The nanobody in this series covered a mostly helical surface of a bacterial DUF86 domain-containing protein. The patch mixed exposed aromatic and aliphatic side chains with charges of both signs, and included a short acidic loop. All structures and binding outcomes here were computed with a model, and none was measured.

Target sequence: MVSVEKITDKFSQLDEFLLILKGMQSTPLEAFLGDKILIGSAKYYLQVSIECCLDIANHIIAAETFRAPRDYADSFKVLEEHAILNADQGIKLRQMAKFRNRLVHLYGEIDDAYLYEFVSKDLQDILDFKKVIAAKFLTPPEASSNESPQRR

Starting nanobody: EVQLVESGGGLVKPGGSLRLSCAASGRTSRIIITAWFRQAPGKEREFVSAISGSGYARYADSVKGRFTISRDNAKNSLYLQMNSLRAEDTAVYYCAATYSYGGPRREELYEYWGQGTLVTVSS

Modelled complex:
Amino acid sequence: MVSVEKITDKFSQLDEFLLILKGMQSTPLEAFLGDKILIGSAKYYLQVSIECCLDIANHIIAAETFRAPRDYADSFKVLEEHAILNADQGIKLRQMAKFRNRLVHLYGEIDDAYLYEFVSKDLQDILDFKKVIAAKFLTPPEASSNESPQRR
Amino acid sequence: EVQLVESGGGLVKPGGSLRLSCAASGRTSRIIITAWFRQAPGKEREFVSAISGSGYARYADSVKGRFTISRDNAKNSLYLQMNSLRAEDTAVYYCAATYSYGGPRREELYEYWGQGTLVTVSS
């Protein structure tokens, strides 16, 4: 059974990380590029934010006894297969998992201007993931789709 | 599933100019970085230029000041304006695209590749 407490704890961690990342959006690009500490912080908080999303996905997969994912990106494919994520979200989150691998392993030079572009524009993909998971697992079924009036 | 098709290659004299085009089709709205690479006969494929959706451009040192990359998101097209061409610019030029952020100079970043277009710079 999916644990509301585990998901809520991960959302709290994720919210903290996203707040820090959003705070960087007020820094002009030139100032961001000149600040190696800020660049390092952006890389770290992106990494741990994506890891929170993966932890949530893997908790759901285990609790629902879905097929075991082959790698981190496949965790989001499993959620897509079960219609928890739509196809567009599945693609975005799988690419985000691949980006996390680059952040961890340092296989590729991370371009700092392109990192800033992610922080500035693509945090919404993480927020959209939270929203979908909250709607499907944190909202009681009798309350989850009540356009007035109605039920089901 | 992005498909990329290059055009605009050809024969040009040293000092001349060419403009390469790359038309993207399929799920193009999520493309984050697009790039040009080139491969000369007998050599490894090398980075030429890359551009993000917001227009942040990068260039190999060998082409800075001579080549200009641009991107038309409305037409799903990538361009490379090549000026002051030299014999060493002779290569097959490839368009590449990725949904991921990373080091734009590394060819391993790019998931989708065109078939290439030949540029020959010769007297």

Residues are numbered sequentially along each chain, without an antibody numbering scheme. Each design was built on the best design so far, initially the starting nanobody, with substitutions in its binding loops, CDR1, CDR2 and CDR3.

The first design carried Tyr56Gly in CDR2, and the modelled interaction got weaker. Neither it nor the start could be placed reliably on the target, so contacts could not explain the loss. Chemically, the substitution removed a large aromatic ring and loosened the backbone.

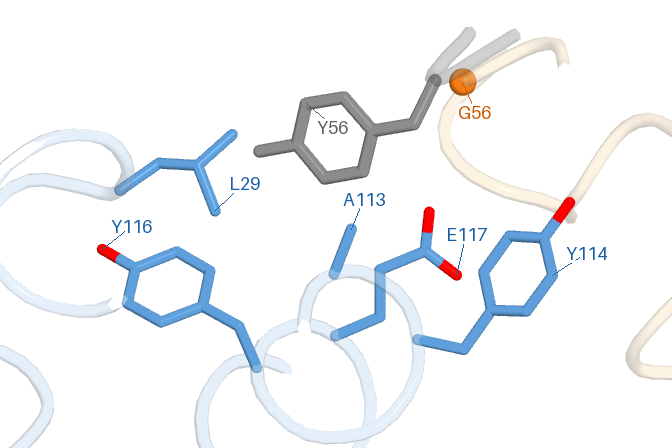
Tyr56Gly, with the old side chain in gray, the new residue in orange, and target residues including Leu29, Tyr114 and Tyr116 in blue. Dashes in these pictures mark polar contacts in a single prediction; the text follows the consensus of the predictions, so the two can differ.

Ser52Lys, also in CDR2, weakened the modelled interaction. A small hydroxyl side chain gave way to a long, positively charged one. The position may have had little room, though the binding geometry was too uncertain to tell.

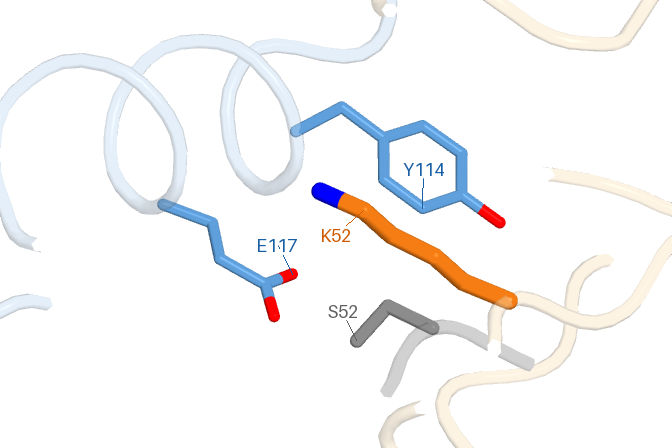
Ser52Lys with the target's Tyr114 and Glu117.

With Arg30Trp in CDR1, the modelled interaction stayed about the same. Trading a positive charge for a broad aromatic ring brought no dependable placement, and the substitution was not kept.

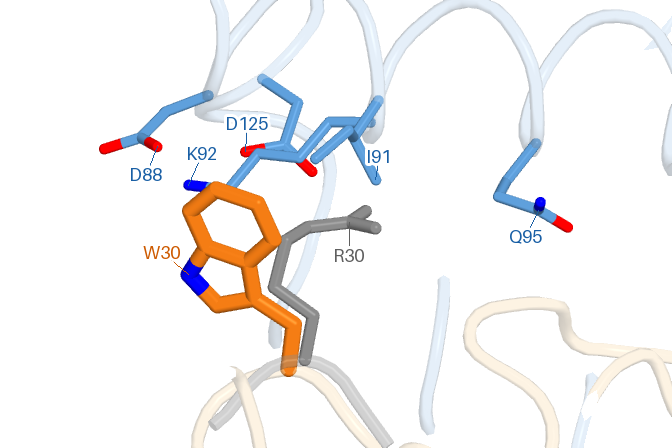
Arg30Trp with target residues including Ile91, Lys92 and Asp125.

Pairing Arg30Ser in CDR1 with Gly103Asp in CDR3 made the modelled interaction weaker. One substitution removed a positive charge, while the other added a negative one at a flexible point in the backbone. Their effects could not be separated, and there were no trustworthy contacts to inspect.

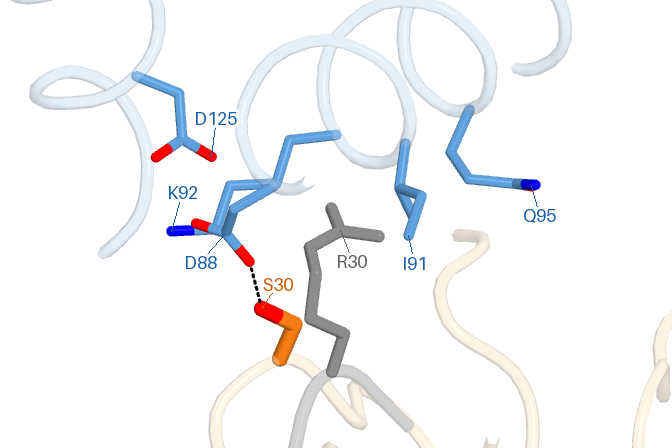
Arg30Ser with target residues including Asp88, Lys92 and Asp125.

Tyr56Glu in CDR2 gave a weaker modelled interaction, again without a settled orientation. Both glycine and glutamate had now fallen short of tyrosine, suggesting that its ring supplied something that flexibility and negative charge did not.

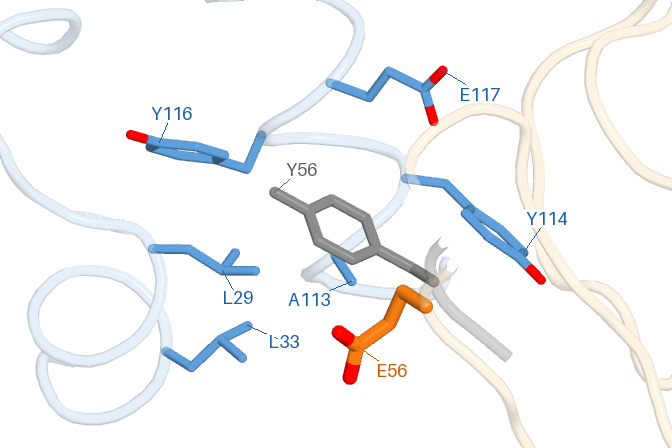
Tyr56Glu with target residues including Leu29, Tyr116 and Glu117.

When Gly102Arg was introduced into CDR3, the modelled interaction weakened. Glycine fits tight spaces and turns that arginine often cannot, which may have mattered, but no reliable structure supported that reading.

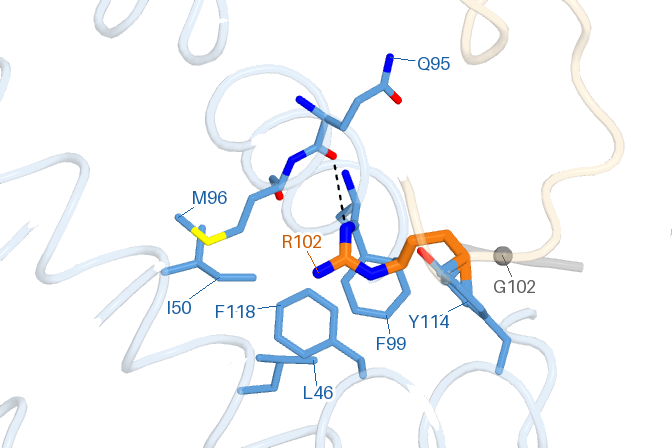
Gly102Arg with target residues including Phe99, Tyr114 and Phe118.

Arg105Thr, further along CDR3, also made the modelled interaction weaker. It replaced a long, charged side chain with a short, branched, neutral one. The contacts remained unresolved, and the starting nanobody was still the best design so far.

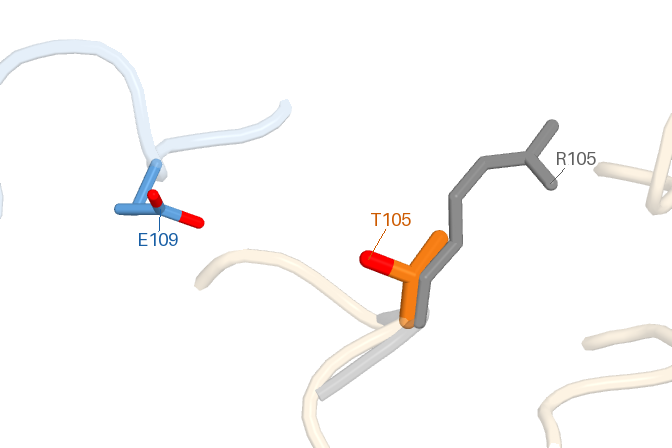
Arg105Thr with the target's Glu109.

Ser54Ala in CDR2 made the modelled interaction stronger. The nanobody now took a well-defined position, in which Ala54 rested against the target's Glu117 and hydrogen bonded to it through the backbone. Serine has the same backbone groups, so losing the hydroxyl may have helped the loop settle against the helix. This became the best design so far, and Ala54 was carried forward.

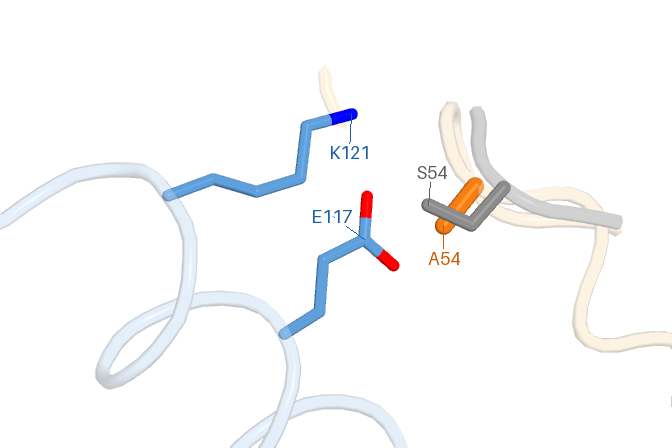
Ser54Ala with the target's Glu117 and Lys121.

Combining Arg30Gly in CDR1 with Tyr99His in CDR3 weakened the modelled interaction. The binder's Arg30 had lain against the target's Ile91 and Lys92 and formed a salt bridge with Asp125, while its Tyr99 had covered the target's Ile91 and Gln95. Afterwards the placement became uncertain. Both substitutions shrank side chains around the same isoleucine, so lost packing was a plausible cause, though neither could be blamed alone.

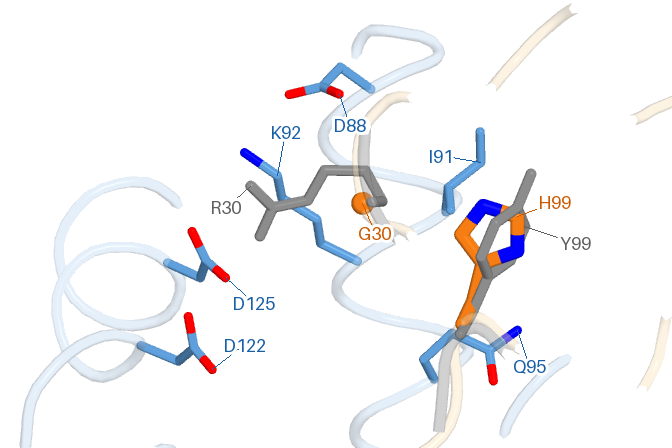
Arg30Gly and Tyr99His with target residues including Ile91, Gln95 and Asp125.

With Ser52Gln in CDR2 and Tyr101Trp in CDR3, the modelled interaction got much weaker. The binder's Ser52 had touched the target's Tyr114 and hydrogen bonded to Glu117. Its Tyr101 had nestled among the target's Phe99, Tyr114, Glu117 and Phe118, with a hydrogen bond to Asp122 and another from its backbone to Arg102. The variant had no dependable placement, perhaps because one or both larger side chains disrupted a close fit. The pair was dropped.

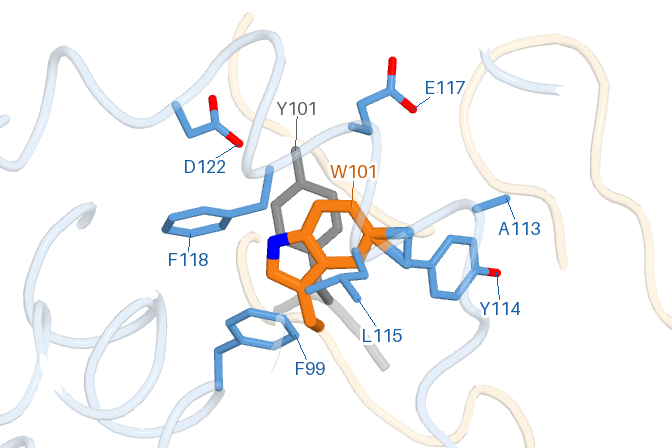
Tyr101Trp with target residues including Phe99, Tyr114, Phe118 and Asp122.

Arg30Leu and Ile32Lys, both in CDR1, made the modelled interaction much stronger. Leu30 kept the packing against the target's Ile91 and Lys92. It gave up arginine's salt bridge with the target's Asp125, but also removed a positive charge from beside that lysine. Meanwhile, Ile32 had only grazed the target's Asp122, whereas Lys32 formed a salt bridge with it.

Elsewhere, the binder's Leu109 lost contact with the target's Arg102, and the binder's Glu111 lost a salt bridge to the target's Lys98. Better charge matching in CDR1 probably outweighed these losses, although each substitution's share was unknown. Both were carried forward.

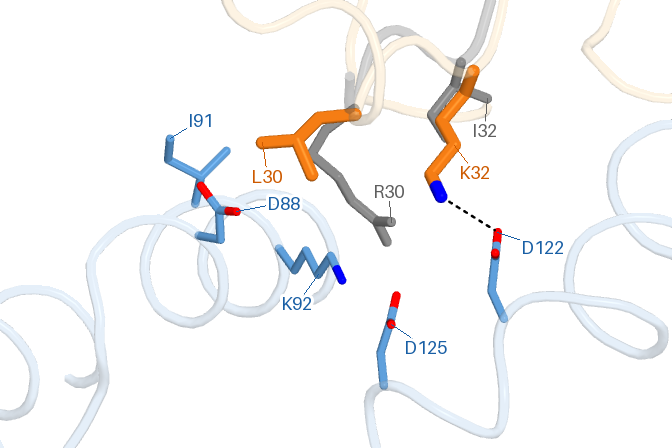
Arg30Leu and Ile32Lys with target residues including Ile91, Lys92 and Asp122.

Ala50Leu in CDR2 left the modelled interaction much weaker. Alanine had just brushed the target's Tyr114, and leucine pressed against it. The binder's Lys32 gained a salt bridge to the target's Asp125, and its Tyr101 reached the target's Gln95 and Met96. However, the binder's Arg27 left the target's Ile91, and its Ser100 lost both contact with the target's Gln95 and a hydrogen bond to Arg102. The extra bulk may have shifted the whole interface into a poorer fit, so Ala50 stayed.

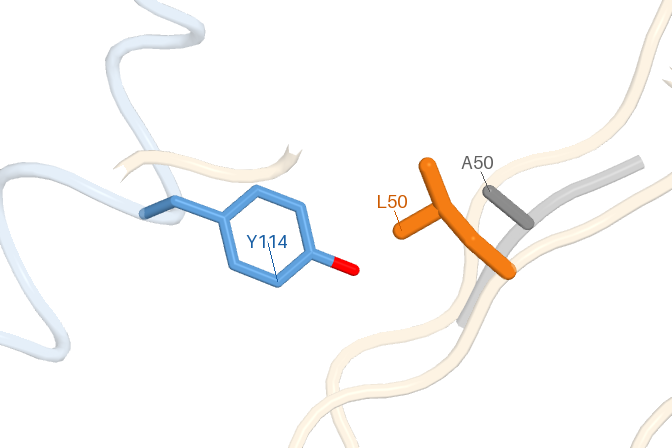
Ala50Leu with the target's Tyr114.

Gly103Asn in CDR3 strengthened the modelled interaction. Glycine had made a backbone-to-backbone hydrogen bond with Glu109 in the target's acidic loop. Asparagine preserved it, packed against that glutamate and added a hydrogen bond to the backbone of the target's Gly108. Next door, the binder's Gly102 gained a backbone bond with the target's Asp111.

A neutral amide can donate hydrogen bonds without bringing more negative charge to an acidic loop. That might distinguish it from the aspartate tried earlier, although that design had a different background and a second substitution. Asn103 joined the best design so far.

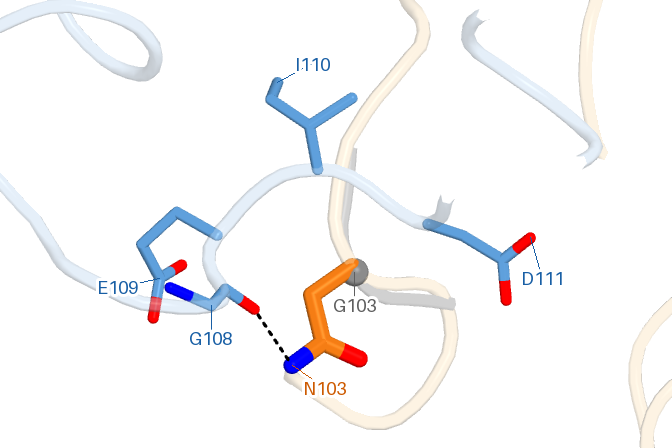
Gly103Asn with the target's Gly108, Glu109, Ile110 and Asp111.

After Tyr99Asp in CDR3, the modelled interaction was weaker. Aspartate still touched the target's Gln95 and even hydrogen bonded to it, but lost tyrosine's contact with the target's Ile91. The binder's Arg106 also stopped packing against the target's Glu109. The new polar bond apparently could not replace the ring's nonpolar surface, and Tyr99 was retained.

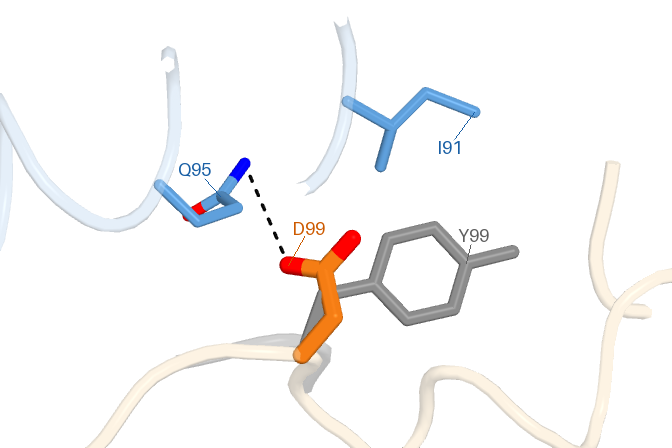
Tyr99Asp with the target's Ile91 and Gln95.

Ile33Val in CDR1 together with Ser100His in CDR3 produced a weaker modelled interaction. Valine maintained isoleucine's contact with the target's Tyr114. Histidine lay against the target's Gln95, Lys98 and Arg102, but lacked serine's hydrogen bond to that arginine. The binder's Tyr101 gained a hydrogen bond to the target's Glu117 while losing its backbone bond to Arg102 and its packing against Asp122. The binder's Glu111 also lost a hydrogen bond to the target's Gln95. This disturbed network could explain the result, though neither substitution was tested alone.

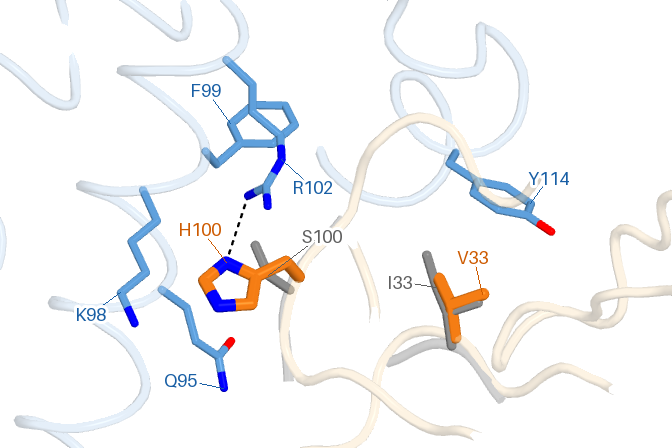
Ser100His and Ile33Val with target residues including Gln95, Arg102 and Tyr114.

The best design overall combined Arg30Leu, Ile32Lys, Ser54Ala and Gly103Asn. Its interface was confidently predicted, and its modelled interaction was much stronger than that of the start.

Its sequence: EVQLVESGGGLVKPGGSLRLSCAASGRTSLIKITAWFRQAPGKEREFVSAISGAGYARYADSVKGRFTISRDNAKNSLYLQMNSLRAEDTAVYYCAATYSYGNPRREELYEYWGQGTLVTVSS

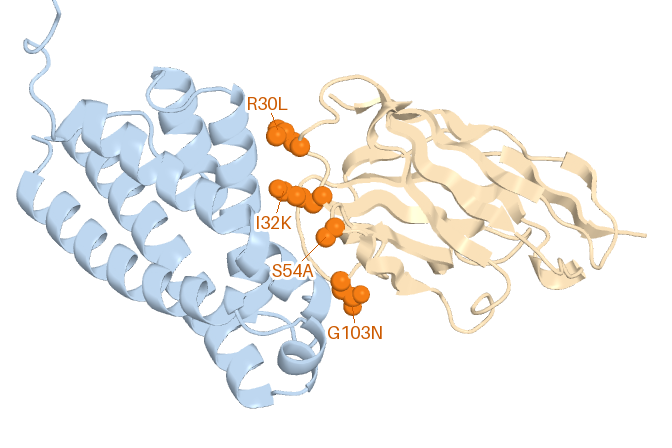
The whole final complex, with the target in pale blue, the binder in pale orange and the side chains that differ from the start as orange spheres.

For this target, the predictions favored aromatic rings on the exposed helical surface: binder Tyr101 among the target's Phe99, Tyr114 and Phe118, binder Tyr56 against the target's Leu29 and Tyr116, and binder Tyr99 over the target's Ile91. In CDR1, they preferred nonpolar Leu30 beside the target's Ile91 and Lys92, combined with positive Lys32 facing the target's Asp122. The binder's Arg27, Arg58 and Arg106 supplied further salt bridges, to the target's Asp88, Asp111 and Glu109 respectively.

Where the chains came close, the predictions favored small binder residues at positions 50, 52, 54, 100 and 102, plus a neutral hydrogen bond donor at 103 for the acidic loop. They argued against trading the tyrosines at 56 and 99 for smaller or acidic residues, and against crowding the small positions, where added contacts could come at the cost of existing hydrogen bonds.